# Shaping a nanobody against an Agrobacterium DUF6916 family protein

The target is a DUF6916 family protein from Agrobacterium: MTLDIATIRASLLQPYVGELFQMVHSPDLAIAVQLKRCSEFPEGKMQGTPRTPFSLEFEAEDETVPPFQWGDFSFFHPDVPAIGPVHVSRILNPTAPTRALFQVVFC

The starting nanobody, numbered sequentially and not by an antibody scheme: QVKLQESGGGLVQPGESLTLSCAVSVRGFSILLMGWYRQAPGKQREMVASIIESGSASYLDSVKGRFTVSRDNTKNTVKLQMNSLKPEDTAIYYCNALATYDDDYDYYWGQGTQVTVSS

In silico complex, binder last:
Amino acid sequence: MTLDIATIRASLLQPYVGELFQMVHSPDLAIAVQLKRCSEFPEGKMQGTPRTPFSLEFEAEDETVPPFQWGDFSFFHPDVPAIGPVHVSRILNPTAPTRALFQVVFC
Amino acid sequence: QVKLQESGGGLVQPGESLTLSCAVSVRGFSILLMGWYRQAPGKQREMVASIIESGSASYLDSVKGRFTVSRDNTKNTVKLQMNSLKPEDTAIYYCNALATYDDDYDYYWGQGTQVTVSS
């Protein structure tokens, strides 16, 4: 089952901070990631959108991941309907520099 | 259709080993990931290990170096080799698959097998 991207909100994901997801591009590229942060940005809300913008930050469980800076991925967790495909960007991880950190933004 | 059946659980002493096995039957679906979750009494279910078709595996930090997941694509089996078992590993272990039919993904589960580690 897949969540409607237009209806997903930060509150749906907040209970799962700290839990592992599978970040999947294809049958040959799946990365186990921990949801580290779910953040809202009320100041970024665009006119005409009912949703407060938010971001999710996912940290790779393994220290080695394939070298990419961005891509389209879906996220899976047993208790959460599938999210995506969505645009994912690799960002700096100052608190755990040996582990990749991935960001998804919902506007 | 995806069906999973675990075996190999039991009662062992700390430091001993067990091998869990999972027979996987698939009809009409493509399997993206297979793996093992566990649930101890009063705790949330947690991922233990996952493995994709190419054999690339991921592990829960607390089991890294002790547990090894493997899959045999010709026999449709998934195994979890559990070494240096500790009382904290006591749980029901579930084989699982993340699978798709026509681009609709879902998780499929076995019934679970009990692993108990006591002194």

Every structure and every effect on binding described here is computed, not measured.

## CDR2 and its neighbours

Step 1 changes the binder's Ser58 to Asn and Tyr107 to Asp. Under these edits, predicted affinity for the target goes down sharply. Ser58 only grazes the target, whereas Tyr107 lies against target Phe76, His77 and Pro78, a patch that a short, charged Asp probably covers poorly. The variant cannot be placed reliably, so its contacts are unknown. The starting design remains the template, the best design so far, on which the next edits are made.

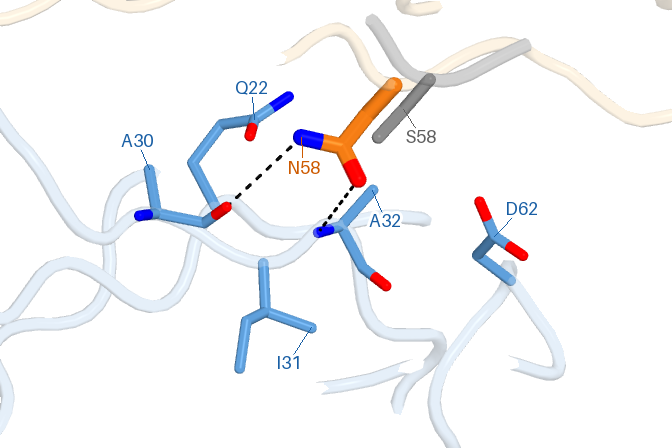
Ser58 to Asn, with the old side chain in gray, the new in orange, and target Gln22, Ala30, Ile31, Ala32 and Asp62 in blue. In every panel, a dashed line is a polar contact in that particular model; the text follows the consensus of the predictions, so the two can differ.

Step 2 changes Ser50 to Phe and Ser54 to Gly. Compared with the template, this binder shows a large gain in predicted affinity. Ser50 offers a hydrogen bond to target Gln22; Phe50 instead spreads its ring over the target's strand residues Gln22, Ala30, Ile31 and Ala32. Gly54 merely brushes target Pro27 and Asp28, so the ring's broad packing is the likelier cause. Both edits enter the template.

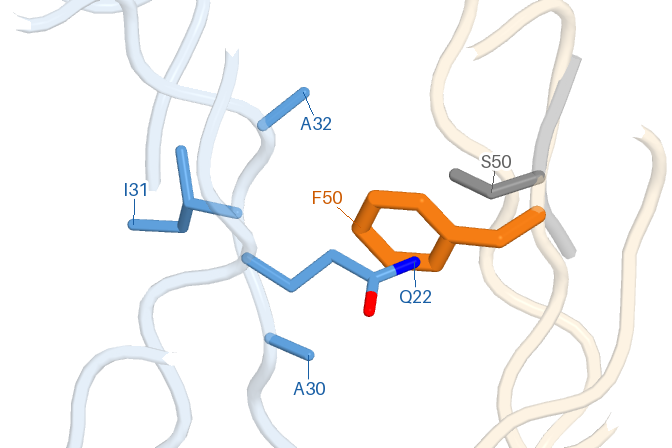
Ser50 to Phe, with target Gln22, Ala30, Ile31 and Ala32.

Step 3 changes Phe50 to Ser and Ile52 to Pro. In silico, affinity declines steeply relative to the template. Ser50 recovers its hydrogen bond but gives up the ring's packing, and Pro52 hardly reaches the target, where Ile52 rests on Pro27 and Asp28. Neither edit is kept.

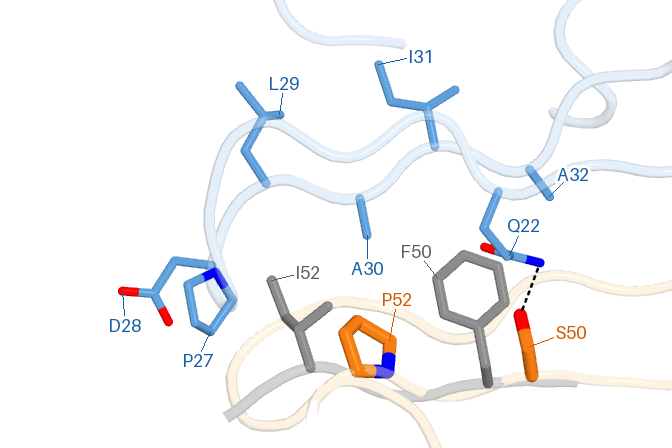
Phe50 to Ser and Ile52 to Pro, with target Gln22 and Pro27 through Ala32.

Step 4 changes Gly54 to Arg and Asp103 to Val. If tested, this variant is expected to come out about level with the template. Arg54 forms a salt bridge with target Asp28, while position 103 makes no lasting contact either way. Losses elsewhere, including binder Ile52 against target Pro27, may cancel the benefit of the new charge pair. The template stays.

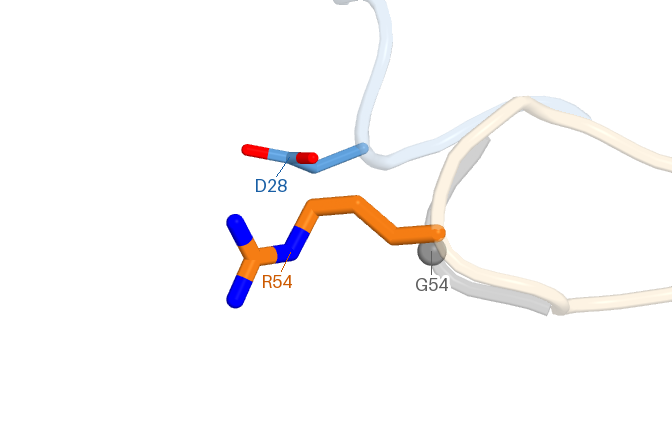
Gly54 to Arg, with target Asp28.

Step 5 changes Ile52 to Thr and Ser58 to Asn. With this pair, modelled affinity goes up. Thr52 still rests on target Asp28, and the neighbouring binder Glu53 gains a backbone hydrogen bond with target Pro27. Asn58 packs against target Ile31 and Ala32 and hydrogen-bonds to the backbone of Ala30 and Ala32. An amide both donates and accepts hydrogen bonds, which suits exposed strand backbone. Both edits are carried forward, and Asp107 now looks the likelier culprit in step 1.

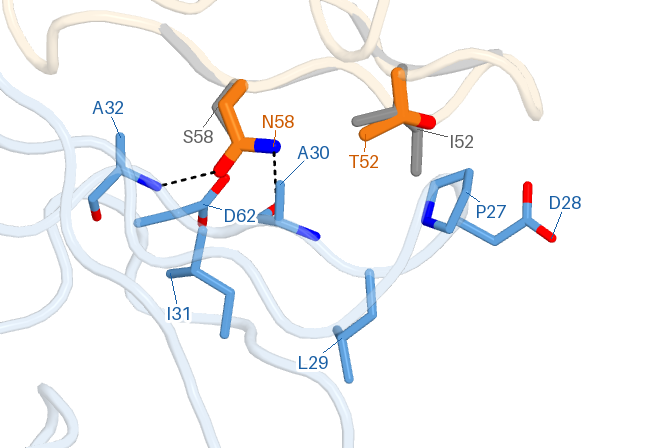
Ile52 to Thr and Ser58 to Asn, with target Pro27 through Ala32 and Asp62.

Step 6 changes Ser56 to Met and Leu98 to Ser. Against the template, the variant shows a large loss of predicted affinity. Met56 reaches target Asp28, Leu29, Ala30 and Pro66, where Ser56 has no stable contact, but Ser98 gives up leucine's packing on target Phe76. Binder Phe50 also loses target Ile31. The lost hydrophobic contacts may outweigh the new ones, or Met56 may itself disturb the fit. Both edits are dropped.

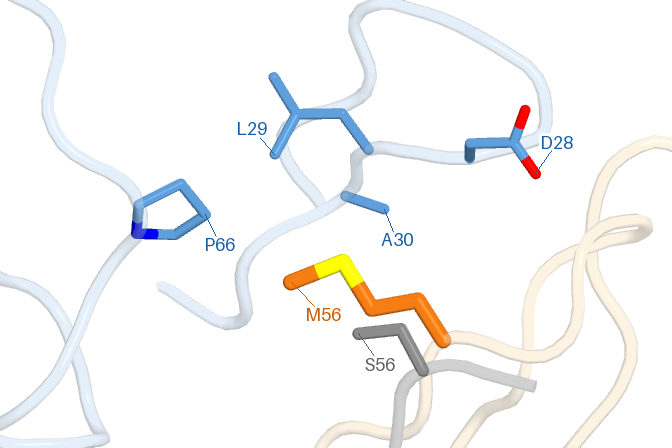
Ser56 to Met, with target Asp28, Leu29, Ala30 and Pro66.

## Around the target's strands

Step 7 changes Asn58 to Val and Tyr59 to Trp. Computed affinity declines relative to the template. Val58 still meets target Ala32, but its nonpolar side chain cannot hydrogen-bond to the strand backbone, which plausibly explains the drop. Position 59 only skims target Glu61 with either ring. The template is unchanged.

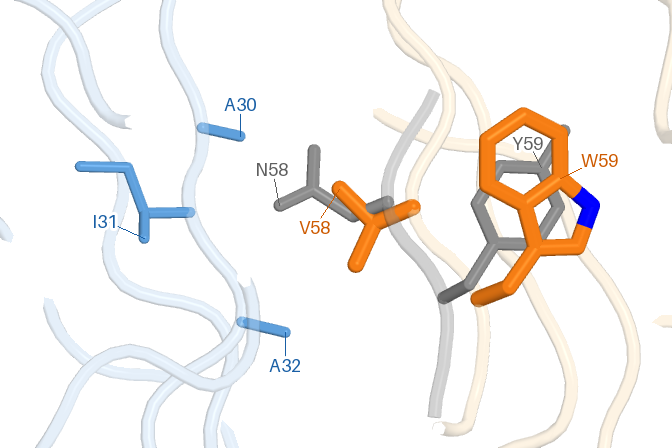
Asn58 to Val and Tyr59 to Trp, with target Ala30, Ile31 and Ala32.

Step 8 changes Phe50 to Trp and Tyr105 to Ile. In a test, this variant is predicted to fall far behind the template. No dependable complex emerges, so only the old contacts offer clues. Trp may be too bulky for the site Phe50 fills, and Ile removes a ring that lies on target Phe76. Neither edit is kept.

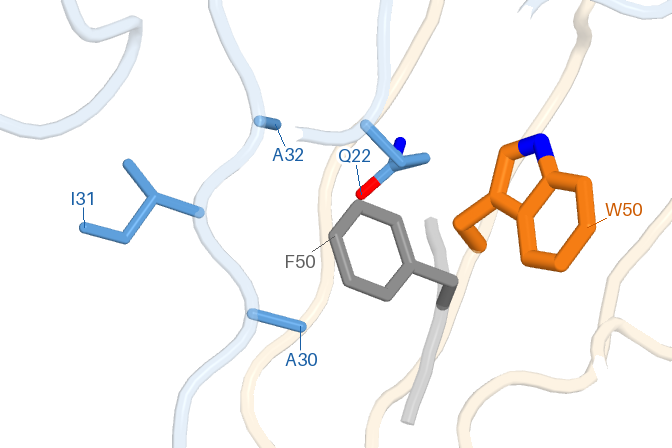
Phe50 to Trp, with target Gln22, Ala30, Ile31 and Ala32.

Step 9 changes Phe50 to Ser and Thr52 to Ala. Under these edits, predicted affinity drops sharply. Position 50 again trades broad packing for a hydrogen bond to target Gln22, and Ala52 loses threonine's contact with target Asp28. Binder Met47 also comes away from target Phe21 and Gln22, suggesting that the loosening spreads. The template stands.

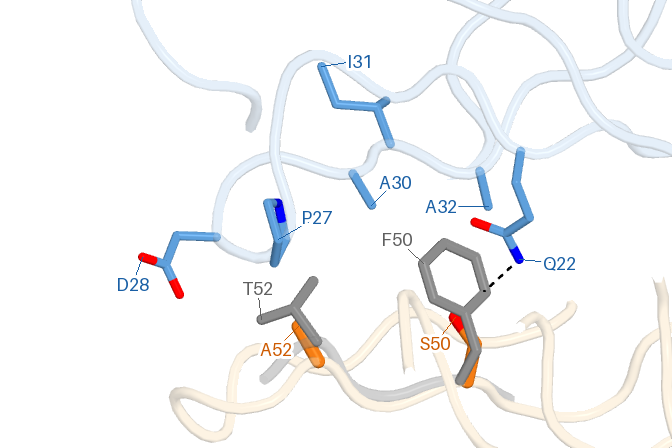
Phe50 to Ser and Thr52 to Ala, with target Gln22, Pro27, Asp28 and Ala30 through Ala32.

Step 10 changes the binder's Leu32 to Lys and Asn58 to Asp. Compared with the template, this binder shows a heavy loss of modelled affinity. Leu32 sits against target Val24 and Pro27, and Asn58 bonds to the strand backbone; neither replacement holds a steady contact. Lysine's charge probably suits that nonpolar spot poorly, and Asp lacks the amide's hydrogen-bond donor. Both are discarded.

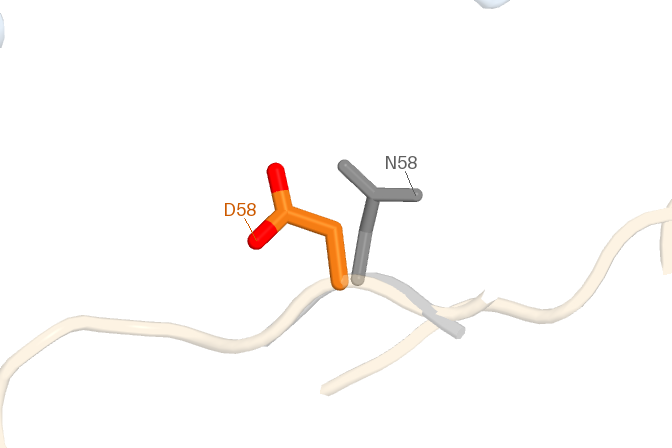
Asn58 to Asp, with the old binder laid onto the new pose and no target residue near enough to draw.

## CDR3 and the surface around target Gln22 and Phe76

Step 11 changes Phe50 to Leu and Tyr107 to Val. In silico, affinity falls far below that of the template. In the template, Tyr107 hydrogen-bonds to target Gln22 and the backbone of Phe76 and His77 while covering Pro78. Valine's side chain can form no such bonds, and Leu50 lacks a flat ring. Either could matter, but the variant's placement is too uncertain to tell, and it is set aside.

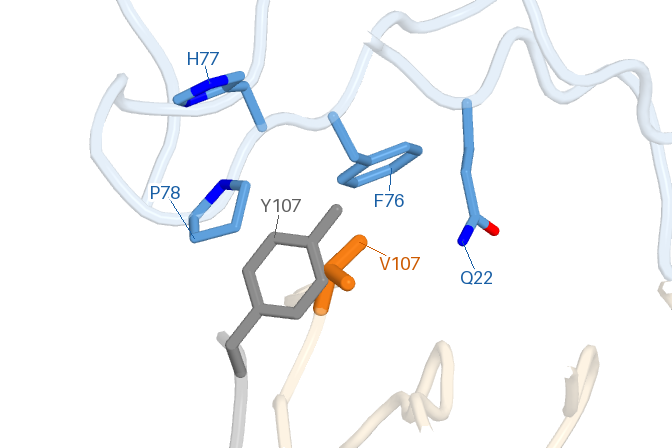
Tyr107 to Val, with target Gln22, Phe76, His77 and Pro78.

Step 12 changes Leu98 to Gln and Tyr105 to Ile. If tested, the pair is expected to come out behind the template. Both new residues still touch target Phe76, and Gln98 adds a hydrogen bond to target Gln22. However, position 105 loses its backbone hydrogen bond with target Met1, and a polar Gln may be a poorer partner than Leu for an aromatic ring. The template is retained.

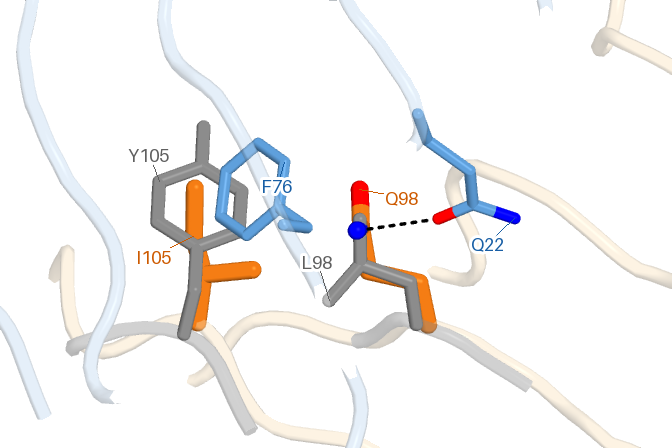
Leu98 to Gln and Tyr105 to Ile, with target Gln22 and Phe76.

Step 13 changes Phe29 to His and Phe50 to Ser. With these edits, computed affinity goes down steeply. Binder position 29 has no stable contact before or after, while Ser50 once more forfeits the packing on target Ala30 through Ala32. This is the clearest sign that Phe50 matters, although an indirect effect of His29 cannot be excluded. Neither edit is kept.

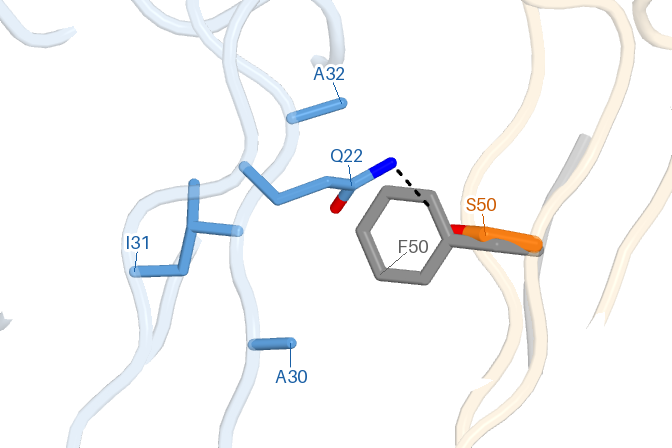
Phe50 to Ser, with target Gln22, Ala30, Ile31 and Ala32.

Step 14 changes Ser56 to Val and Tyr107 to Arg. In comparison to the template, this binder shows a gain in predicted affinity. Val56 adds packing on target Asp28. Arg107 gives up tyrosine's contacts with target Phe76 and His77, but its long side chain still bonds to Gln22 and rests on Pro78. Binder Thr52 also gains packing on target Pro27 and a hydrogen bond to its backbone. The credit cannot be divided between the edits, and both join the template.

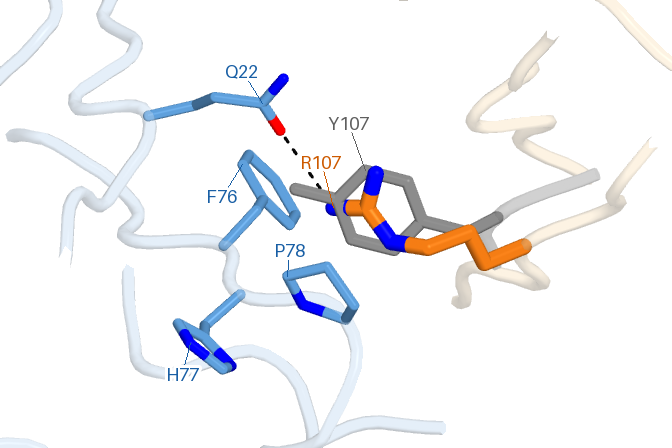
Tyr107 to Arg, with target Gln22, Phe76, His77 and Pro78.

## The target's N-terminus and Pro27 loop

Step 15 changes Thr52 to Phe and Tyr105 to Met. Computed affinity declines greatly relative to the template. Phe52 lacks the hydroxyl that can bond to the backbone of target Pro27 and may crowd that loop, while Met105 removes the ring lying on target Phe76 and Ala82. With no trustworthy structure for the variant, these explanations remain guesses. The template stays.

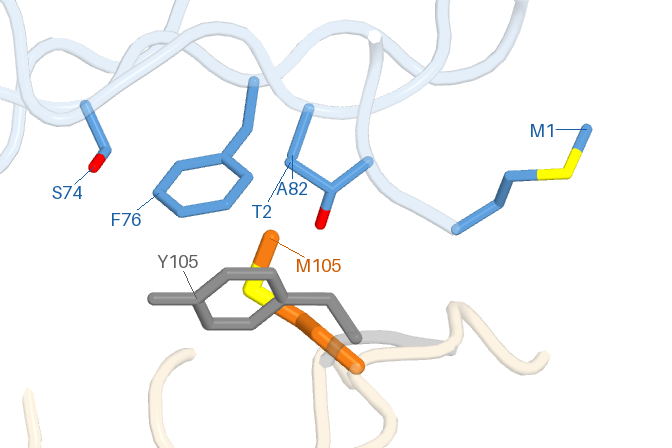
Tyr105 to Met, with the variant laid onto the template's pose beside target Met1, Thr2, Ser74, Phe76 and Ala82.

Step 16 changes Gly55 to Phe and Tyr105 to Leu. If tested, this variant is predicted to finish far behind the template. Gly55 lies just within reach of target Pro27, and its loop may need a small, flexible residue. Leu105 again takes away the aromatic partner of target Phe76. The binding mode is unresolved, so contacts cannot settle the cause, and neither edit is kept.

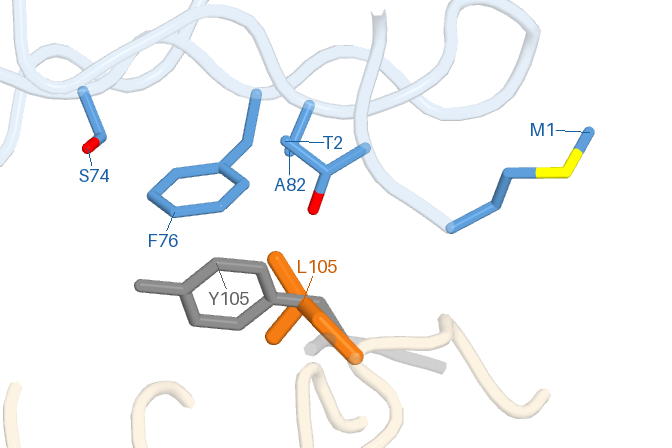
Tyr105 to Leu, with the variant laid onto the template's pose beside target Met1, Thr2, Ser74, Phe76 and Ala82.

## The whole interface

The best design is the template from step 14, carrying Ser50 to Phe, Ile52 to Thr, Ser54 to Gly, Ser56 to Val, Ser58 to Asn and Tyr107 to Arg. Its interface is modelled with confidence, and its predicted affinity is far above that of the start.

Its sequence: QVKLQESGGGLVQPGESLTLSCAVSVRGFSILLMGWYRQAPGKQREMVAFITEGGVANYLDSVKGRFTVSRDNTKNTVKLQMNSLKPEDTAIYYCNALATYDDDYDRYWGQGTQVTVSS

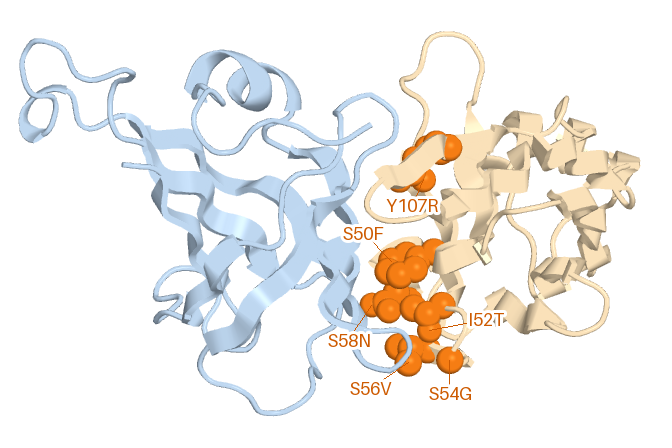
The final complex, with the target in pale blue, the binder in pale orange and side chains that differ from the start as orange spheres.

The predictions favor, most clearly, Phe at binder position 50, lying across target Gln22 and Ala30 through Ala32. Beside it they favor an amide at 58 to bond with the strand backbone, and compact residues such as Thr52, Gly54 and Val56 along the target's Pro27 and Asp28.

In CDR3, they favor hydrophobic Leu98 and aromatic Tyr105 against target Phe76, and a long hydrogen-bonding side chain at 107, Arg or Tyr, that spans target Gln22 and Pro78. The unedited framework contributes too: Met47, Tyr37 and Trp109 supply packing, while Arg45, Asp61 and Lys64 pair with target Asp79, Arg99 and Asp62, respectively.

The predictions argue against Ser, Leu or Trp at 50, Pro, Ala or Phe at 52, Val or Asp at 58 or 107, polar residues at 98 and nonaromatic ones at 105. Because every edit comes with a partner, these warnings are firmest where the same result recurs with different partners, as at positions 50 and 105.